# Tuning a minibinder against a colicin D immunity protein domain

The target was a colicin D immunity protein domain-containing protein, or possibly one domain of it: MNKRIKLERYILKEYQAKDSQTFLYQLNYEFYFDKEKFSILLNNCNSLAKEYHEFGKSDNYDEVVKSLLAIFEHTLYLFFVHFVENDMFTISNYGKDLTATDVSDYYLQIRDITEKIIL

The starting design was a 93-residue minibinder: MRERLREELERHAEFLAGDEPLTFMQEGRLFAVARGALELLDEADEEGEGDDSEAWRRLRRASREVLSTPPDPDDAPEPRRRLAEASRGFLAQ

Folding the sequences together gives this model.
Amino acid sequence: MNKRIKLERYILKEYQAKDSQTFLYQLNYEFYFDKEKFSILLNNCNSLAKEYHEFGKSDNYDEVVKSLLAIFEHTLYLFFVHFVENDMFTISNYGKDLTATDVSDYYLQIRDITEKIIL
Amino acid sequence: MRERLREELERHAEFLAGDEPLTFMQEGRLFAVARGALELLDEADEEGEGDDSEAWRRLRRASREVLSTPPDPDDAPEPRRRLAEASRGFLAQ
Repeated sequence: MNKRIKLERYILKEYQAKDSQTFLYQLNYEFYFDKEKFSILLNNCNSLAKEYHEFGKSDNYDEVVKSLLAIFEHTLYLFFVHFVENDMFTISNYGKDLTATDVSDYYLQIRDITEKIIL
Repeated sequence: MRERLREELERHAEFLAGDEPLTFMQEGRLFAVARGALELLDEADEEGEGDDSEAWRRLRRASREVLSTPPDPDDAPEPRRRLAEASRGFLAQ
């Protein structure tokens, strides 16, 4: 119960992307993909999905899941524009500590979590 | 670089010209356009393709202003408008 509320608040804070220490803020405005922050996001989403499967939907379920899917969709969009047209957006650490294999693996994890989180 | 910059600004011209408040994703796009414009302007200068025209100075200044202004989810303020104006001025050459 308390764990689920903490996880929900974490996701809503990430979605707001107003704190410069959040993953989505750094990707969107600083053009940097922080692998540690994203791994924490994915782990927290897996934990939240388990909470929802065990205890059912919370009062905040619709808002939280919509926010999570928006985070994932935006992340995938930025991966796409980085590669497809050599757009003005580029991820600054791609080709350094962020590899093509990482991007592919993250996509698969996003897909898996999306299937789990939607009840 | 000058031609690539023109192509990129043309691609984003309709987006920049809008006057509705930006969503979070659109604010990120605004920042990406500003950063990309500065990078292409810098590359053009390094390759000797730059000039000292008012259009070039305005585009550089507006792009820097966007990047230095904290995102404002409630409003699409002066920096976006000035970048749109500078982009149109550049494209009109």

The site combined helical residues of the target, among them L24, N28, Y29 and H74, with loops carrying F31 and the stretch from N86 to T90. The binder met it mainly through helix 2, with help from helix 1 and a later loop. All structures and binding effects here were computed rather than measured, and may be mistaken. Each mutant was made from, and compared with, the best design so far, called the template.

## Helix 1 and the loop at position 71

R11K was predicted to leave the binder about as potent as the template. On helix 1, the arginine had only grazed target E85, while the lysine hydrogen-bonded to the backbone of target N86. That bond brought no evident benefit, and R11 stayed.

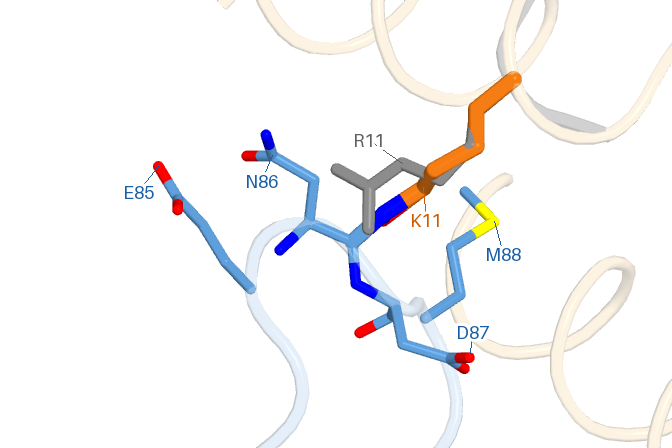
R11K near target E85, N86, D87 and M88, with the old binder laid onto the new pose, the old side chain gray, the new one orange and target residues blue. Here and below, any dashes link polar atoms that lie close in one sampled model; the text goes by what most predictions agree on, which may be fewer bonds.

With R11A in place, the binder was expected to bind about the same. Alanine made no lasting contact with the target, so the long, charged side chain had probably contributed little. The template was unchanged.

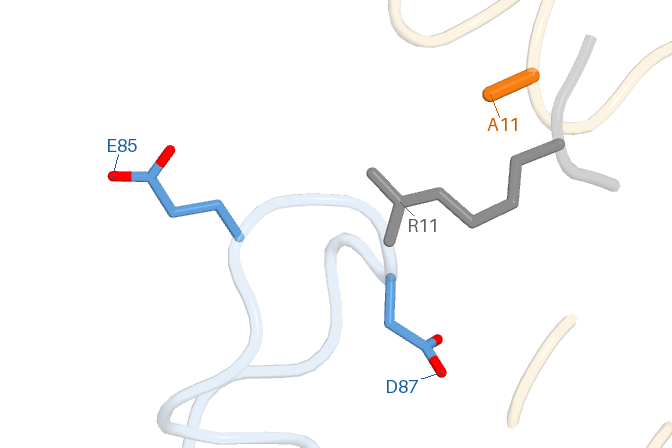
R11A with target E85 and D87.

P71I seemed unfavorable to binding in the prediction. The binder's loop proline had rested against target Y29, but the isoleucine mutant could not be placed reliably. Proline's ring restrains the backbone and sits well on aromatic faces, and either property may have mattered. P71 was kept.

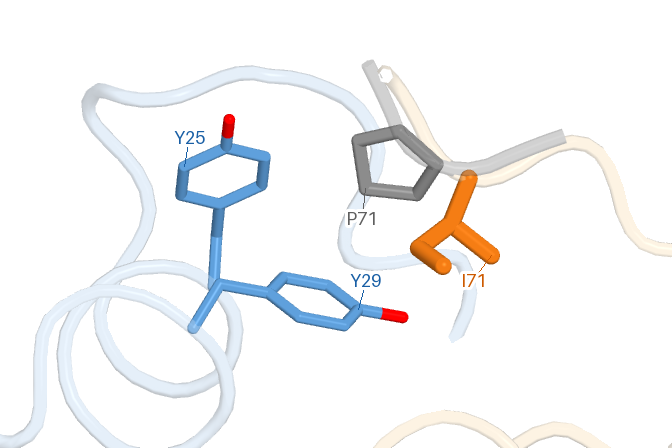
P71I with target Y25 and Y29.

## The aromatic residues of helix 2

The F24W mutant was modelled as engaging the target more strongly than the template did. Phenylalanine had lain among target A17, L24, N28, Y29 and H74. Tryptophan kept these neighbors except Y29, reached target Y15 and hydrogen-bonded to its backbone, while the binder's main chain at this position bonded to target N28. The larger indole, with an NH that phenylalanine lacks, probably suited a pocket offering both nonpolar surface and a backbone acceptor. F24W entered the template.

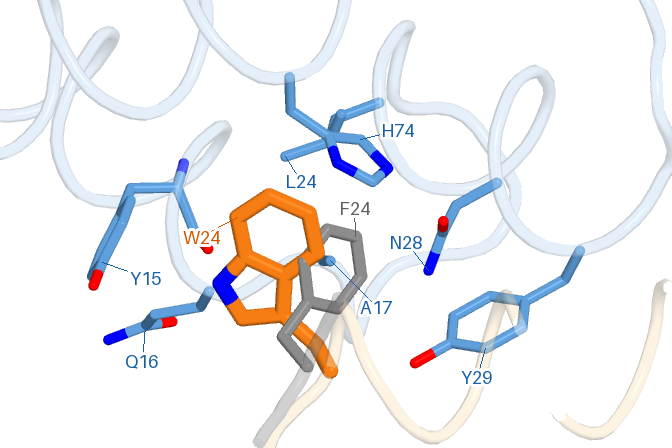
F24W among target Y15, A17, L24, N28, Y29 and H74.

Once the binder acquired W24R, the complex was predicted to be less stable. No dependable pose emerged to compare with the tryptophan's fit between target Y15, L24 and H74. Arginine can also donate hydrogen bonds, so my inference was that the pocket needed aromatic bulk or disfavored a charge. W24 remained.

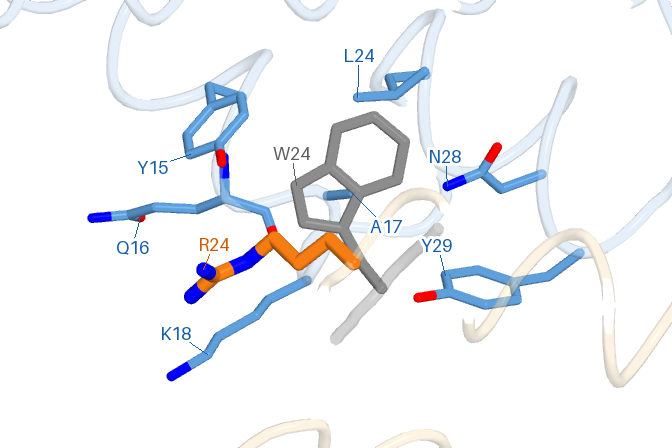
W24R among target Y15, A17, K18, L24, N28 and Y29.

As for F31I, predicted binding was far looser. Binder F31 had nestled against target Y29 and the target's own F31, forming an aromatic cluster. The mutant's placement was uncertain, but a shorter, β-branched side chain would plausibly be a poor substitute for a flat ring there. The template kept its phenylalanine.

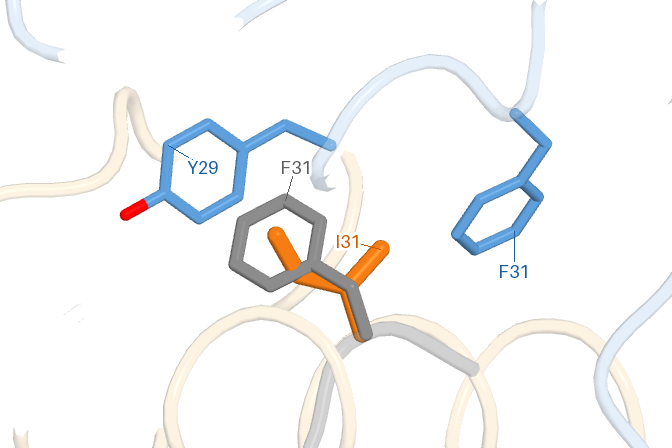
Binder mutation F31I beside target Y29 and F31.

## Around target M88 and Y29

E8Q was predicted to make the binder more potent. Like the glutamate, the glutamine lay against target M88, but it also hydrogen-bonded to the backbone of target N86. An amide can donate to a backbone carbonyl where a carboxylate cannot, and shedding a negative charge near target E85 and D87 may also have helped. E8Q was carried forward alongside F24W.

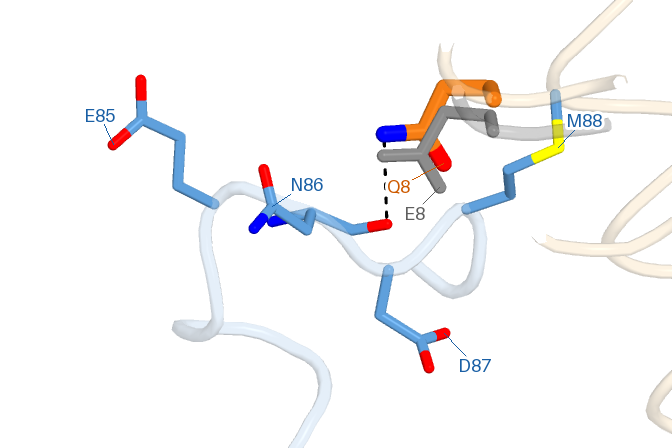
E8Q with target E85, N86, D87 and M88.

With E27N in place, computed binding was essentially unchanged. Both side chains leaned from helix 2 onto target Y29, suggesting that this contact required neither the charge nor the full length of glutamate. E27 stayed.

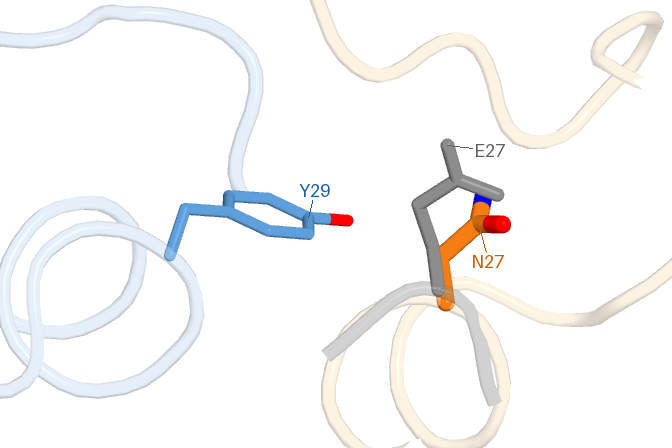
E27N beside target Y29.

A37S appeared inconsequential for predicted binding. Alanine and serine alike only brushed target M88 from helix 2, and the added hydroxyl found no partner on the target. The mutation was not adopted.

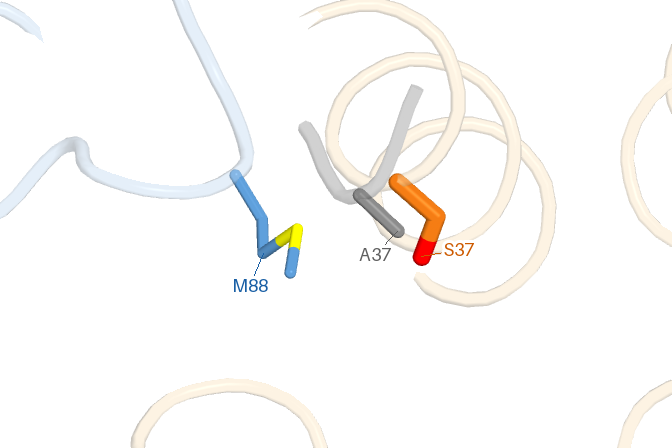
A37S with target M88.

## Facing target E73 and H74

The M25L mutant engaged the target far less strongly than the template in the prediction. Leucine still touched target H74 from helix 2, as methionine had, so the contacts did not explain the drop. Possibly a branched side chain fitted this spot less easily than a slender, flexible one. The mutation was dropped.

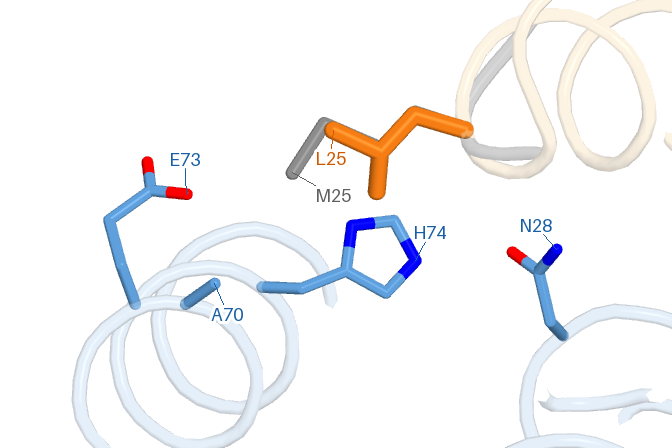
M25L with target N28, A70, E73 and H74.

With M25K instead, the complex was expected to be more stable. Lysine preserved the contact with target H74 and added a salt bridge to target E73. Its unbranched chain presumably stood in for methionine's while delivering a positive charge to the nearby carboxylate. M25K joined the template.

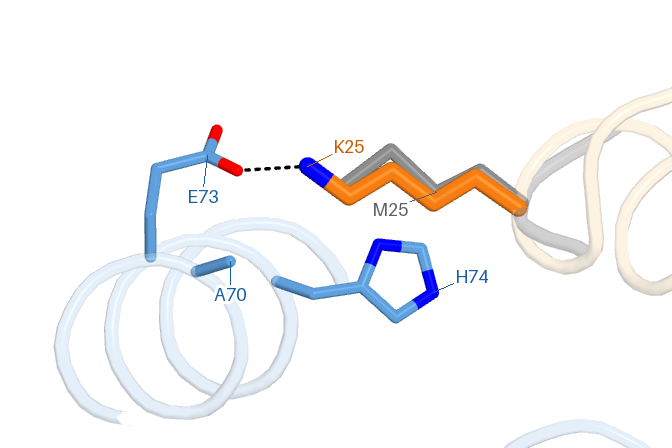
M25K with target A70, E73 and H74.

## Helices 1 and 2, from target N86 to Y29

For R4Q, the prediction was tighter binding. The arginine, early in helix 1, had no settled partner on the target, whereas glutamine lay against target N86 and hydrogen-bonded to it. Amides can both donate and accept, which probably made glutamine a good match for that asparagine. R4Q was added to the template.

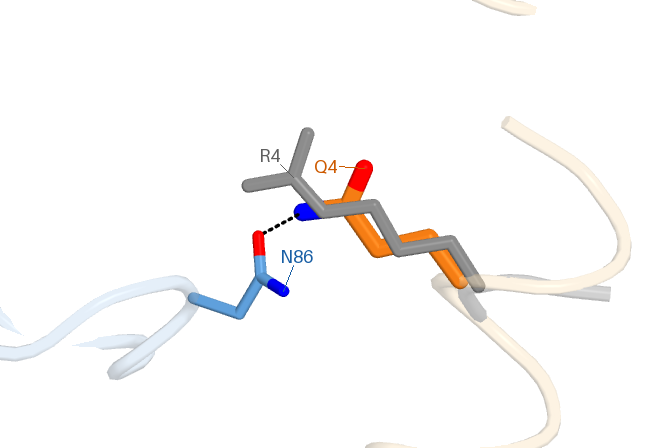
R4Q beside target N86.

E27M was predicted to render the binder less potent. Methionine still met target Y29, but contacts shifted elsewhere. Binder R29 gained packing against target F89, while binder Q4 and Q8 lost their hydrogen bonds to target N86 and binder K25 came away from target H74. Since asparagine had been tolerated, the lost charge was an unlikely culprit, and the long nonpolar side chain may instead have changed how the binder sat. E27 was retained.

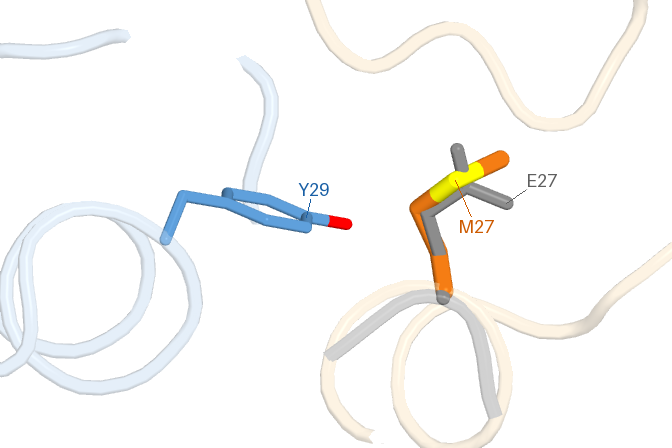
E27M beside target Y29.

With R29K in place, the binder was expected to bind worse. In the template, this helix 2 arginine hydrogen-bonded to target Y77 and formed a salt bridge with target D87. Lysine held neither, and the bond from binder Q4 to target N86 went too. Positive charge alone was apparently insufficient, perhaps because spanning those partners took the reach and breadth of a guanidinium group. R29 stayed.

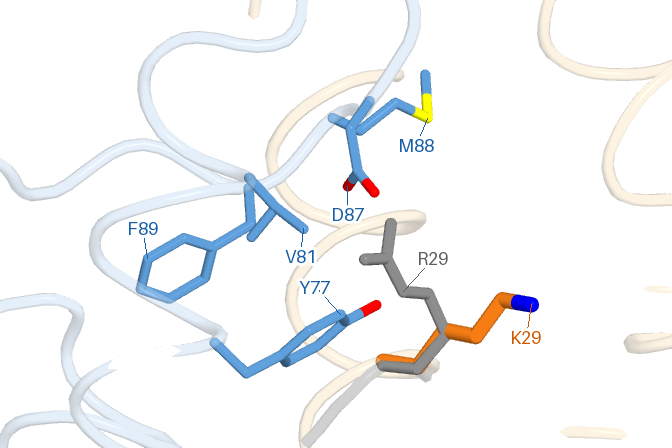
R29K among target Y77, V81, D87, M88 and F89.

The reversion Q8E seemed unfavorable to modelled binding. Glutamate remained against target M88 but gave up the bond to the backbone of target N86, and binder L67 lost touch with target F31. This agreed with the earlier forward mutation and strengthened the case for a neutral donor here. Q8 was kept.

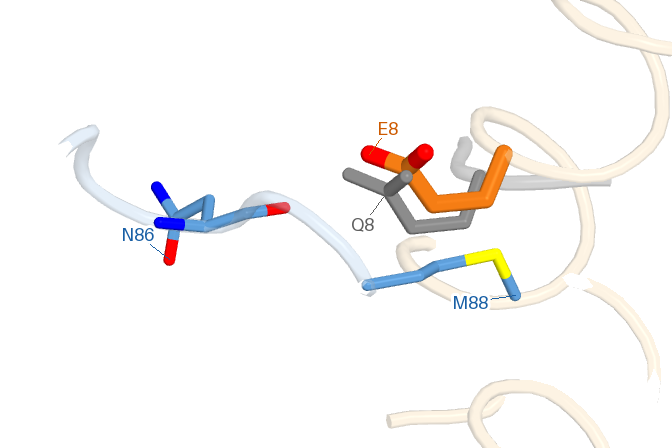
Q8E with target N86 and M88.

The R6V mutant was computed to engage the target about as strongly as the template did. Neither residue made a persistent contact from this helix 1 position, which probably explained why so different a side chain mattered so little. R6 remained.

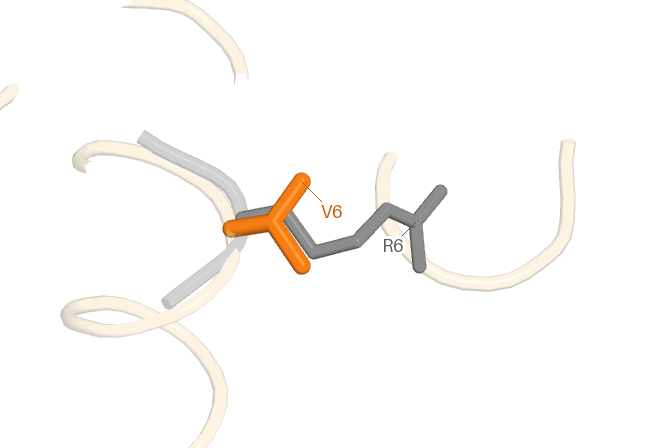
R6V, with no target residue close enough to be drawn.

## The nonpolar contacts at target Y25, Y29, F31 and M88

When the binder acquired F31Y, the predicted complex was about as stable as before. Tyrosine sat against target Y29 and F31 just as phenylalanine had, and its hydroxyl added no bond to the target. Set beside the isoleucine result, this pointed to the aromatic ring as the important feature. The template kept phenylalanine.

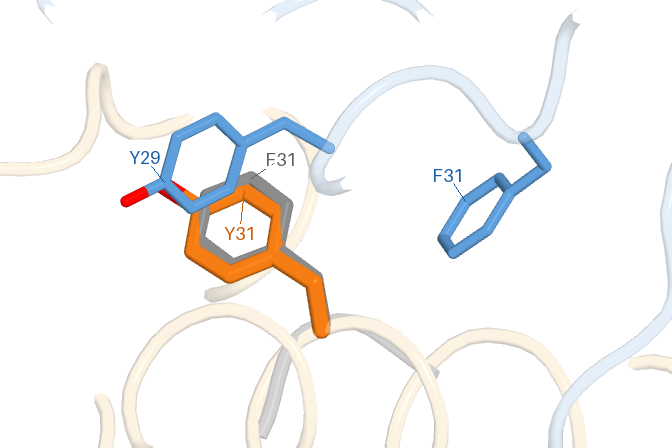
Binder mutation F31Y beside target Y29 and F31.

In the case of V33A, modelled binding was far looser. Valine had pressed against target M88 from helix 2, and alanine scarcely reached it. Binder R11 picked up a hydrogen bond to the backbone of target N86, while binder Q4 lost its bond to that residue. Trimming the valine probably left the target's methionine poorly supported and disturbed the contacts along its loop. V33 stayed.

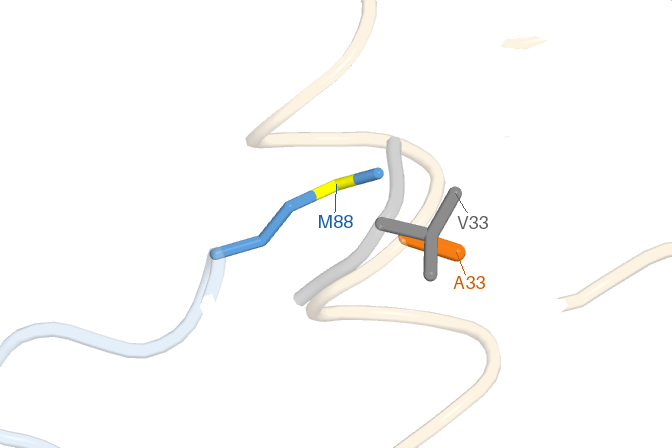
V33A beside target M88.

P71M was predicted to make the binder less potent. In this template the proline lay against both Y25 and Y29 of the target, and methionine kept only Y29. Isoleucine had also fared worse here, so proline's compact shape or its hold on the loop seemed to count for more than nonpolar bulk. P71 was retained.

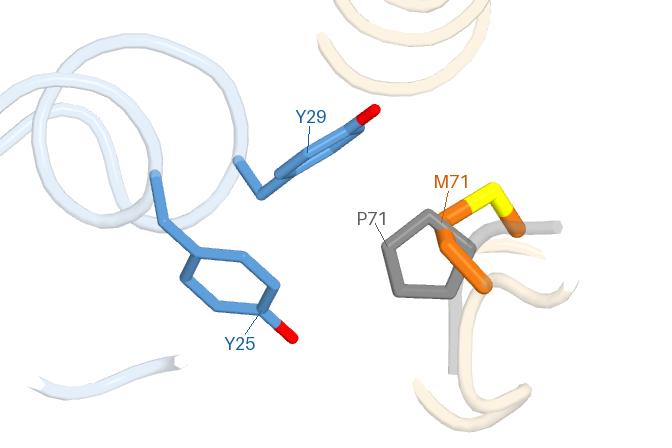
P71M with target Y25 and Y29.

## The whole interface

The best design carried R4Q, E8Q, F24W and M25K. It was predicted to bind far better than the starting design, and its interface was modelled with confidence.

Its sequence was: MREQLREQLERHAEFLAGDEPLTWKQEGRLFAVARGALELLDEADEEGEGDDSEAWRRLRRASREVLSTPPDPDDAPEPRRRLAEASRGFLAQ

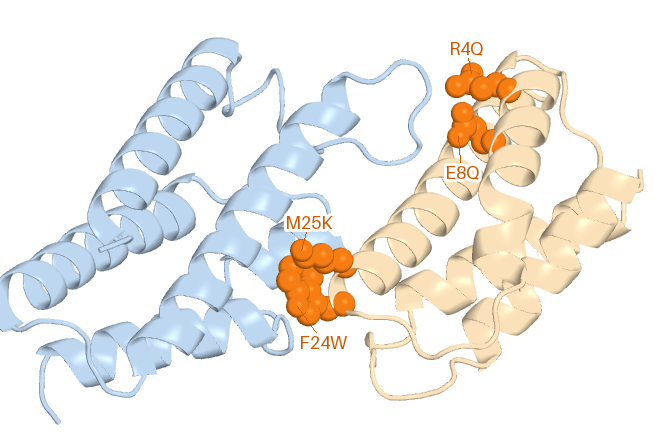
The final complex, with the target pale blue, the binder pale orange and the side chains that differ from the start as orange spheres.

The predictions favored a binder anchored by well-fitted nonpolar side chains on helix 2: tryptophan at 24 in the pocket by target Y15, L24 and H74, phenylalanine or tyrosine at 31 against target Y29 and F31, and valine at 33 on target M88. Proline was preferred at loop position 71, against target Y25 and Y29. The final model also placed binder H12 on target M88, A32 on target F89, R35 on target F31 and T90, L67 on target F31 and D74 in a salt bridge with target K18, though none of these positions was varied.

Around that core, the predictions favored polar groups matched to particular partners: binder glutamines at 4 and 8 for target N86, lysine at 25 for target E73 and H74, and arginine at 29 for target Y77 and D87. Binder position 27 accepted glutamate or asparagine, and positions 6, 11 and 37 were indifferent to the changes tried. The predictions argued most strongly against leucine at 25, isoleucine at 31 and alanine at 33, and also against glutamate at 8, arginine at 24, methionine at 27, lysine at 29 and larger nonpolar residues in place of the proline at 71.